User: A phenylalanine, with a tyrosine beside it, sits at the centre of the surface this antibody Fv is modelled against. The target is a winged helix-turn-helix protein from Alicyclobacillus.

Target sequence: MRHFVRHGRVMCPRRGLIDVDVCFYCSYLHQVELDKPGPFITCTAPPPATEAERVAYERLGILELAEAIGNVSEACRERGISRKWFYQLKHRFEQEGLQGLAGRSRRPKK

Starting Fv: VH: QVQLQESGPGLVKPSETLSLTCTVSGFSLPRSLWHWVRQAPGKGLEWLGVIAPNVNTAYNTPFTSRLTISVDTSKNQFSLKLSSVTAADTAVYYCARRRSRLFNHWGQGTLVTVSS VL: EIVLTQSPDFQSVTPKEKVTITCRASQSIEDKLHWYQQKPDQSPKLLIKHASTLQSGIPSRFSGSGSGTDFTLTINSLEAEDAATYYCQQSENFFPTFGQGTKLEIK

The predicted pose of the binder on its target:
């Protein structure tokens, strides 16, 4: 599936809005097209299998965006979250990996 | 401190393969995107391509048929091979690290001359 | 496919003068324009990021401005060590492109 790159960003079916550089670390990346009709990437990533998986990867995508651009404040603005919540997510990920980012069928606490 | 150093033969014959290695020190390869950029004598900068540690690559369109970039994470090295070279491939070749879409670390550069 | 066109290609300049270099993009790139300095026989060095943000360690006589398609690098009181070639680079899309360069020489 084609995902057009705009302002260095791409909409990942699993991670949400990310910096395109994150796609280069993904095993699902298939093709990068630099010229017409691009720029776009294609990937084979399946949609999340569960709500818990969807939430975990979406939150991982936020952390990865901040790392890729080197700017937590900008990543938080782009993803519509507070810096406080960002550092809570980062701490959970450092302690528990992807599992620390998962939610079951409920929205994350604020 | 991140340091990059290009190495390889400075003279390559026409039609042969140009081969360079970039050795990275002060930082592990697995969390960076690594680029090759070249500069023909008296000319500007030309981006060649990029590799990620998991071997995903992208090459500038003119080079897609001749360019291969590879990585050896155990040696903190990434490499460039450019096949079927001509005099037009004579240039200083730089390896570079991109972060936040900027080239903030560059190797010293190595001149490769394509000549008989 | 974003083409960056710099002006001038070459300029002979006198120390302590104000120097202005321009870069024009073939399409809007917002503030995704960066400036590099390359002294003779050296690798490029990042000067200004995101059109106007001075990189750490770069003298305050350097400044940048612009957005969209038209960008300017300014040196407000040229020093002899500023003799170099200057390049703009876009980061709007994944693959970078560079301007053709502007060479400054001291006269």
């Amino acid at each position: 599936m084609r995902h057009f790159v705009r302002h260095g960003r791409v909409m990942c079916p699993r991670r949400g809005l990310i910096d395109v550089d994150v796609c280069f670390y993904c095993s699902y990346l298939h093709q990068v097209e630099l010229d017409k009709p691009g720029p776009f990437i294609t990937c084979t990533a399946p949609p999340p299998a569960t709500e818990a998986e969807r939430v975990a990867y979406e939150r991982l995508g936020i952390l990865e965006l901040a790392e890729a651009i080197g700017n937590v404040s900008e990543a938080c603005r782009e993803r519509g979250i507070s810096r406080k919540w960002f550092y809570q997510l980062k701490h959970r990920f450092e302690q528990e990996g992807l599992q620390g980012l998962a939610g079951r069928s409920r929205r994350p606490k604020k | 401190q991140v340091q990059l150093q290009e190495s390889g033969p400075g003279l390559v014959k026409p039609s042969e393969t140009l081969s360079l290695t970039c050795t990275v020190s002060g930082f592990s390869l697995p969390r960076s995107l690594w680029h090759w950029v070249r500069q023909a004598p008296g000319k500007g900068l030309e981006w060649l391509g990029v590799i990620a540690p998991n071997v995903n690559t992208a090459y500038n369109t003119p080079f897609t048929s001749r360019l291969t970039i590879s990585v050896d994470t155990s040696k903190n090295q990434f490499s460039l091979k450019l096949s079927s070279v001509t005099a037009a491939d004579t240039a200083v070749y730089y390896c570079a690290r991109r972060r936040s879409r900027l080239f903030n670390h560059w190797g010293q550069g190595t001149l490769v001359t394509v000549s008989s | 496919e974003i083409v960056l066109t710099q002006s001038p290609d070459f300029q002979s300049v006198t120390p302590k003068e104000k120097v202005t270099i321009t870069c024009r993009a073939s399409q809007s790139i917002e503030d995704k324009l960066h400036w590099y300095q390359q002294k003779p026989d050296q690798s490029p060095k990042l000067l200004i990021k995101h059109a106007s943000t001075l990189q750490s360690g770069i003298p305050s006589r350097f400044s940048g401005s612009g957005s969209g398609t038209d960008f300017t690098l300014t040196i407000n009181s040229l020093e002899a060590e500023d003799a170099a070639t200057y390049y703009c680079q876009q980061s709007e899309n994944f693959f970078p492109t560079f301007g053709q360069g502007t060479k400054l020489e001291i006269k």

How should I read the comparisons?

Reply: Every structure and outcome here is computed, from models assessed at their interface, and nothing is measured. Each candidate is compared with the reference, the best design so far. Antibody residues are marked heavy or light and numbered sequentially along each chain; unmarked residues are the target's.

User: Heavy S32 hydrogen-bonds to Y25 through its backbone, and heavy N54 bonds to the backbone of F24 and Y25. Would a candidate with heavy S32→V and heavy N54→I be preferred over the starting design?

Reply: No; neither is predicted to bind better. Those bonds go, but heavy I54 rests against Y25 and C26, and the backbone of heavy R31 bonds to Y25, which may compensate.

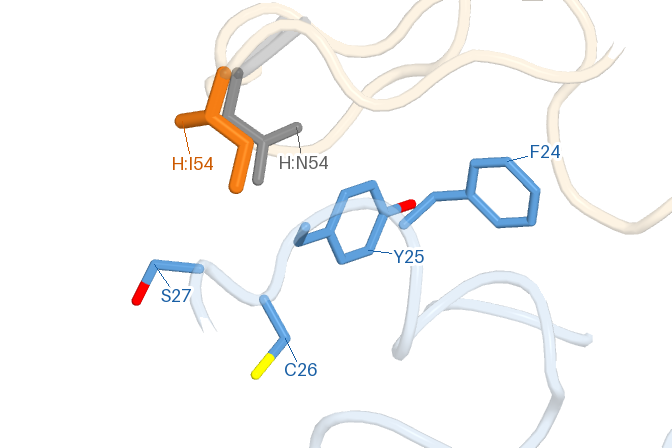
Heavy N54→I beside F24, Y25, C26 and S27, with the old side chain gray, the new one orange and target residues blue. Throughout, dashed lines are the polar contacts of just the one model drawn; the discussion ignores those that don't recur across predictions.

User: Heavy R101 forms a salt bridge with D19, while light N93 grazes P39. Are heavy R101→S and light N93→Y expected to increase affinity?

Reply: No; a decrease is expected. Light Y93 settles against P39, but heavy S101 hardly reaches D19. Losing the charge pair is a plausible cause, though the substitutions are not separated.

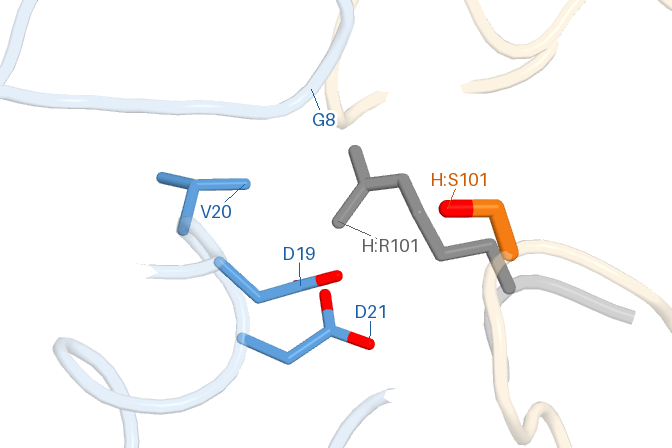
Heavy R101→S with G8, D19, V20 and D21.

User: I'm considering heavy R31→L and heavy S32→A in CDR-H1. The arginine only brushes Y25 and E67, and the serine has that backbone bond to Y25. What happens to binding?

Reply: Predicted binding decreases. Heavy A32 keeps the bond, while heavy L31 adds its own and lies against Y25 and E67, so the contacts don't explain the drop. Removing a positive charge near acidic E67 may contribute.

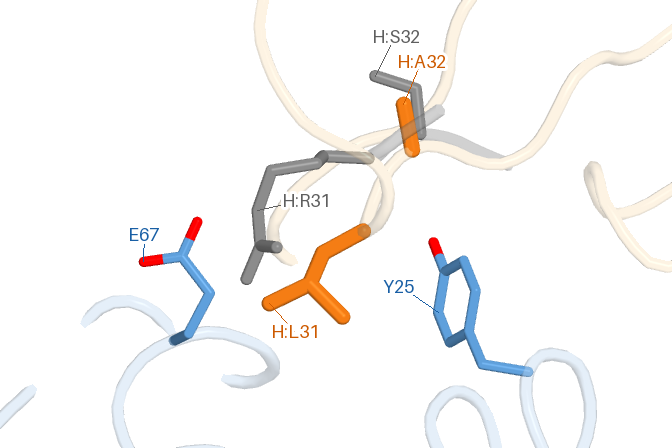
Heavy R31→L and heavy S32→A beside Y25 and E67.

User: Does light N93→Q, at the position grazing P39, reduce affinity?

Reply: No, it leaves predicted affinity about as it is. The longer amide finds no steady partner, suggesting that the touch on P39 matters little. The starting design remains the reference.

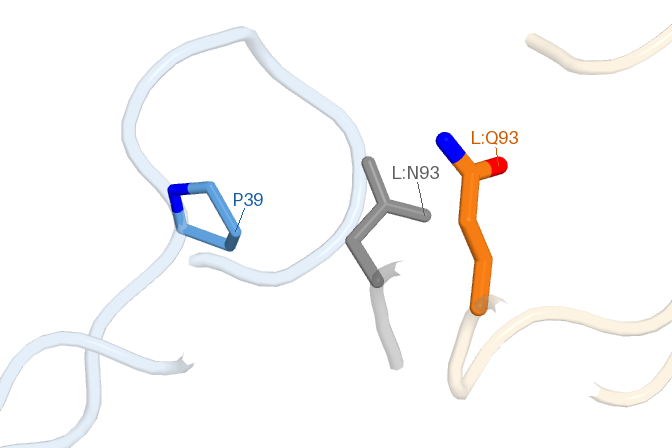
Light N93→Q near P39.

User: Heavy V50 sits against F24. Is heavy V50→Y best classed as stronger, weaker or unchanged?

Reply: Weaker, by prediction. The tyrosine still meets F24, but the antibody shifts on the target: heavy L33 leaves D21 and Y25, and heavy S32 loses its bond. The ring is probably too large for this space.

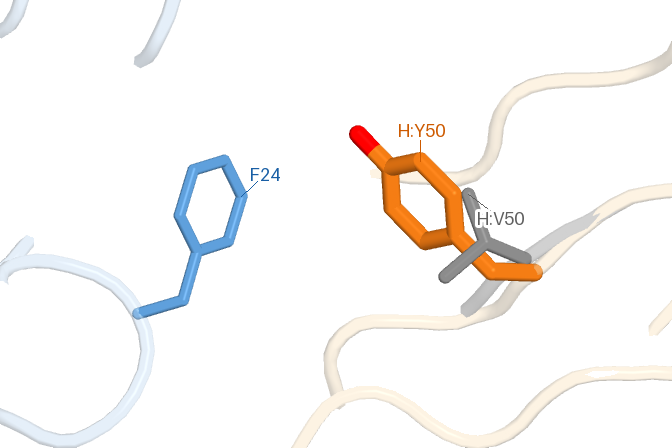
Heavy V50→Y beside F24, with the old binder laid onto the new pose.

User: Light E92 lies against H7, hydrogen-bonds to it and shares a backbone bond with G8; light F95 contacts L34. Is a candidate with light E92→N and light F95→L stronger than the reference?

Reply: No, the models make them about equivalent. Light N92 keeps only the G8 bond, and light L95 scarcely meets L34. Light F94 picks up L34, perhaps covering part of the loss.

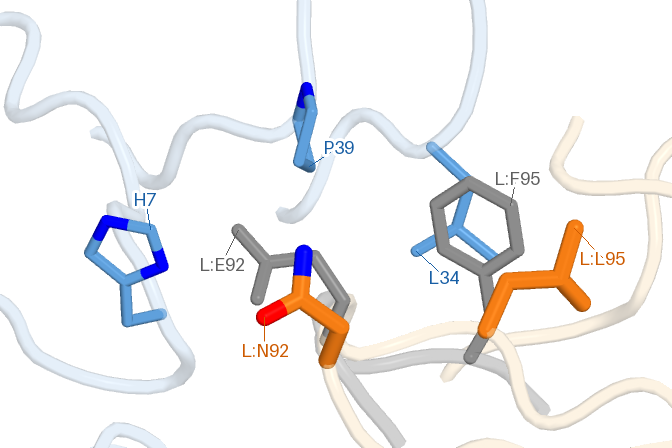
Light E92→N and light F95→L with H7, L34 and P39.

User: Heavy P30 just skims Y25. Would heavy P30→W be preferred for engaging the target?

Reply: No, the reference is predicted to bind better. The tryptophan makes no lasting contact. The contacts offer no clear cause, though proline's rigidity may help shape CDR-H1.

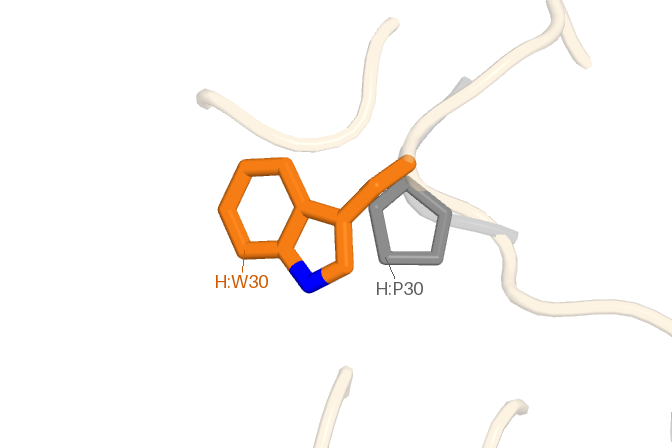
Heavy P30→W, with no target residue close enough to draw.

User: In CDR-H3, heavy S100 bonds to A68, backbone to backbone. Is heavy S100→R expected to increase affinity?

Reply: Yes, an increase is expected. The backbone bond gives way to a salt bridge with E67 and contact with G70. A long, positive side chain seems well suited to reaching this helix's glutamate. This candidate becomes the reference.

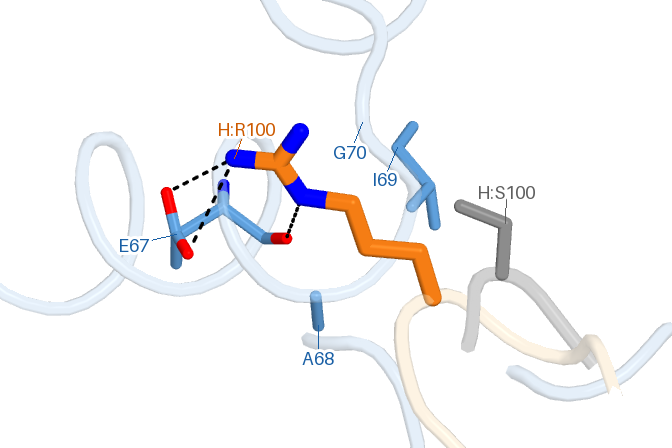
Heavy S100→R with E67, A68, I69 and G70.

User: In this reference, light N93 has no steady contact and light F95 rests on L34. What happens if I introduce light N93→Q and light F95→P?

Reply: Predicted binding increases, and both substitutions carry forward. Light P95 keeps the L34 contact and light Q93 brushes H7 and G8, although heavy R98 loses its salt bridge to D21. Proline may set CDR-L3 in a useful shape. The glutamine alone is neutral in the starting design, but the proline is never tried alone, so the gain belongs to the pair.

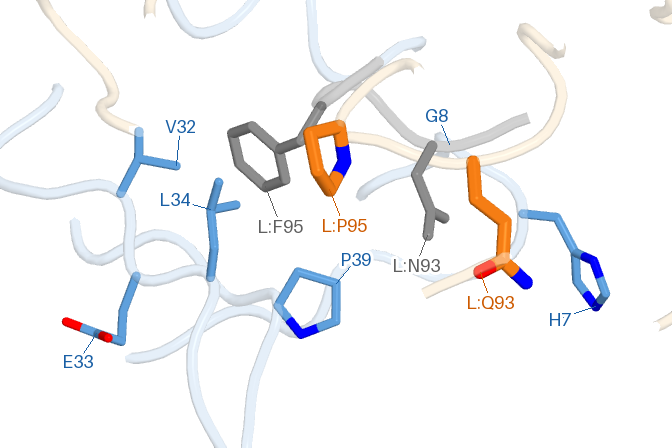
Light F95→P and light N93→Q with H7, G8, V32, L34 and P39.

User: Heavy R100 now pairs with E67, whereas heavy F103 has no steady target contact. Does combining heavy R100→G with heavy F103→L reduce affinity?

Reply: Yes, it sharply reduces predicted affinity. Glycine only skims the stretch from E67 to G70, and the leucine stays out of contact. The missing salt bridge is a likely cause, but an indirect effect of heavy L103 is possible too.

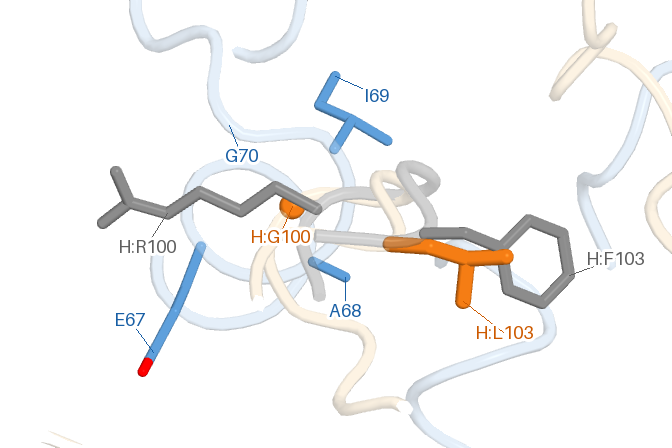
Heavy R100→G and heavy F103→L with E67, A68, I69 and G70.

User: Light E92 still engages H7 and the backbone of G8. Where does light E92→D fall: stronger, weaker or no change?

Reply: No change is predicted, so the reference stands. Aspartate makes the same contacts, suggesting that the shorter acid reaches far enough.

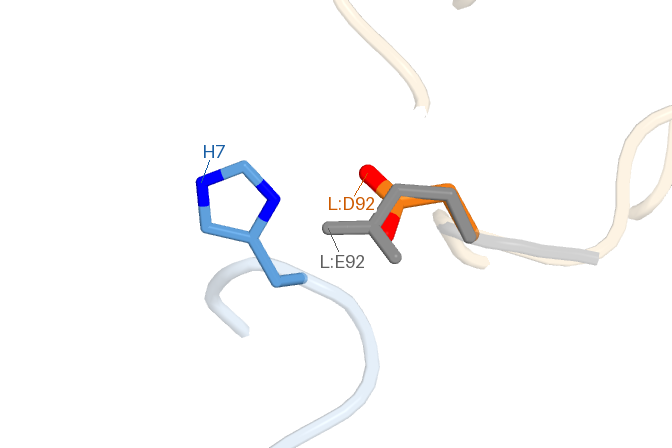
Light E92→D beside H7.

User: Light K32, in CDR-L1, forms a salt bridge with E74. Is the light K32→N candidate a stronger binder than the reference?

Reply: No, it is modelled as weaker. Asparagine makes no stable contact, presumably because it lacks both the reach and the charge to pair with E74.

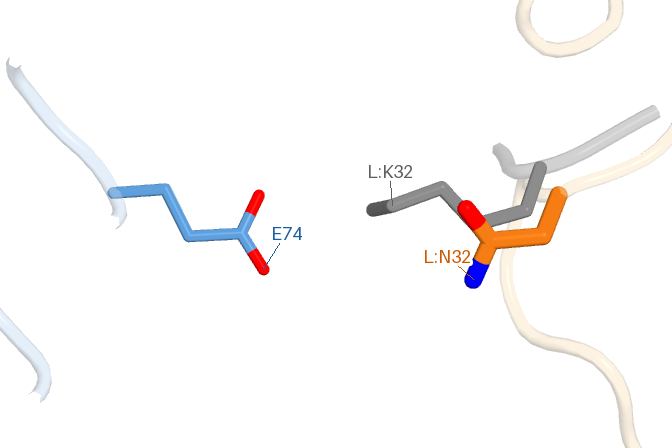
Light K32→N near E74.

User: Heavy L33 lies against D21, F24 and Y25, and light F94 against V20, F24 and L34. Would heavy L33→I with light F94→Q be preferred?

Reply: No, the reference is predicted to bind far better. Heavy I33 loses D21, and light Q94 retains only V20. The hydrophobic cover around F24 appears to thin, though either substitution could be responsible.

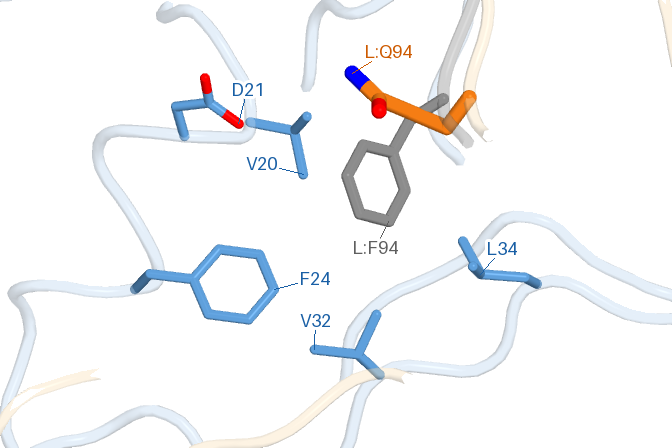
Light F94→Q with V20, D21, F24, V32 and L34.

User: Take heavy R100→G, at the E67 salt bridge, together with light E92→D, beside H7. Should affinity rise?

Reply: No; a large decrease is expected. Heavy G100 makes a backbone bond with A68 and heavy R98 regains D21, but neither seems to replace the arginine's bridge. Light D92 keeps its contacts and is neutral alone, which points to the glycine substitution.

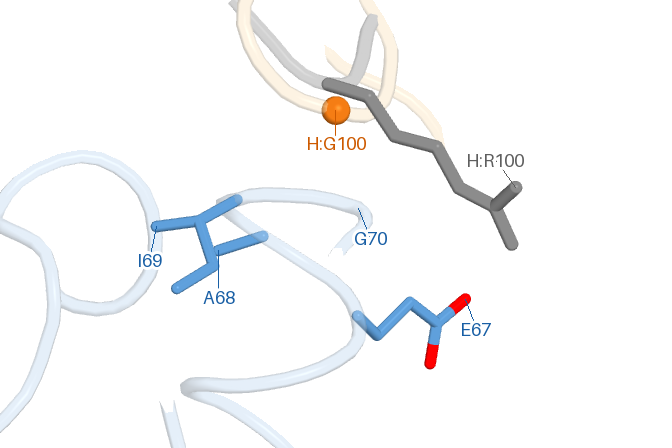
Heavy R100→G with E67, A68, I69 and G70.

User: Heavy V55, in CDR-H2, has no steady contact with the target. What does heavy V55→G do to binding?

Reply: Computed binding increases, making this the new reference. Glycine has no steady contact either, so nothing local explains it. Elsewhere, light Q93 now touches V5 and bonds to the backbone of V5 and G8. Glycine might ease the turn between heavy N54 and heavy N56, letting the Fv settle differently.

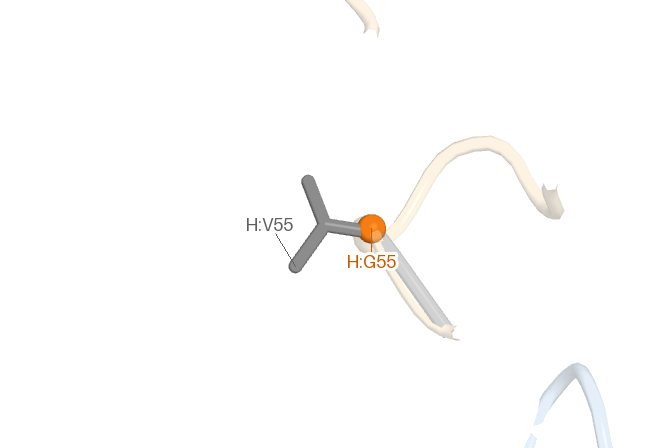
Heavy V55→G, with no target residue near enough to show.

User: Does heavy L33→R, replacing the leucine against D21, F24 and Y25, reduce affinity?

Reply: Yes, the predicted reduction is large. Arginine gains a salt bridge with D21 and a hydrogen bond to Y25, but leaves F24, and the light chain loses bonds to G8 and V5. New polar contacts apparently cannot make up for leucine's fit beside the rings.

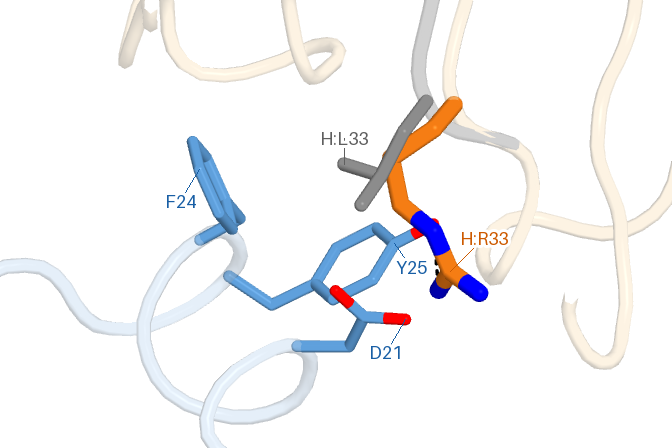
Heavy L33→R with D21, F24 and Y25.

User: Heavy A52 touches F24. How would you sort heavy A52→V: stronger, weaker or no change?

Reply: Much weaker, in the predictions. Valine touches both F24 and Y25, yet heavy P53 loses Y25 and heavy W47 loses L34. The branched side chain probably crowds a tight spot and displaces other contacts.

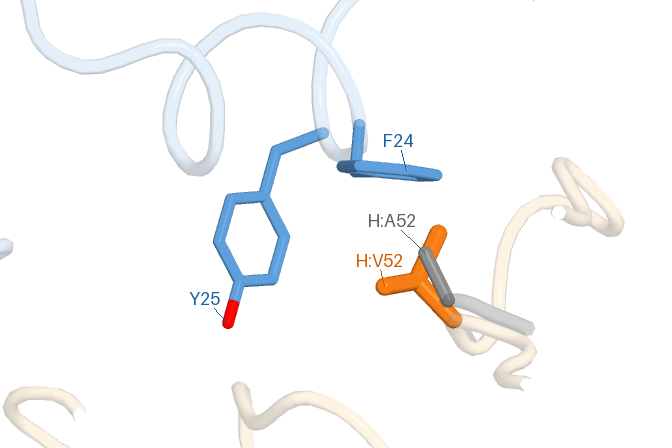
Heavy A52→V beside F24 and Y25.

User: Which design comes out best overall?

Reply: The one carrying heavy V55→G, heavy S100→R, light N93→Q and light F95→P. It is predicted to bind far better than the start, and its interface is modelled with confidence.

Its sequence: VH: QVQLQESGPGLVKPSETLSLTCTVSGFSLPRSLWHWVRQAPGKGLEWLGVIAPNGNTAYNTPFTSRLTISVDTSKNQFSLKLSSVTAADTAVYYCARRRRRLFNHWGQGTLVTVSS VL: EIVLTQSPDFQSVTPKEKVTITCRASQSIEDKLHWYQQKPDQSPKLLIKHASTLQSGIPSRFSGSGSGTDFTLTINSLEAEDAATYYCQQSEQFPPTFGQGTKLEIK

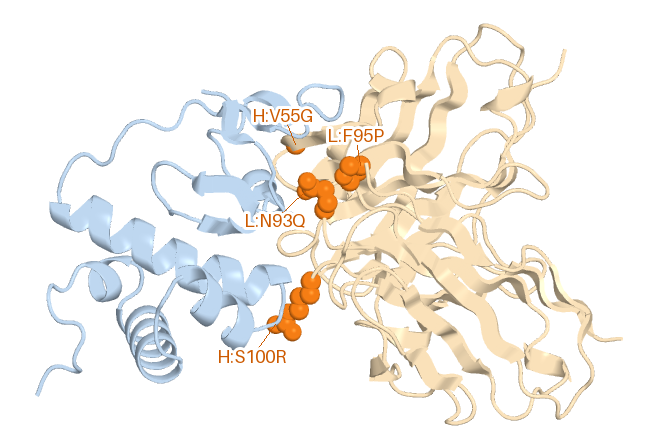
The whole final complex, with the target pale blue, the binder pale orange and side chains that differ from the start as orange spheres.

User: What does this target want from a binder?

Reply: The predictions favor a close hydrophobic fit around F24 and Y25: leucine at heavy 33, compact side chains at heavy 50 and 52, and probably an aromatic ring at light 94. Around that core, they favor positive charges facing the target's acids, with heavy R100 at E67, light K32 at E74 and, less certainly, heavy R101 at D19. In the loops, they favor proline at heavy 30, glycine at heavy 55, and light Q93 together with light P95. Light 92 is more tolerant, with every variant tried keeping its backbone bond to G8.

They disfavor removing those positive charges, adding bulk at heavy 50 or 52, and putting polar or charged side chains in place of the hydrophobic ones around F24, even when that creates a new salt bridge.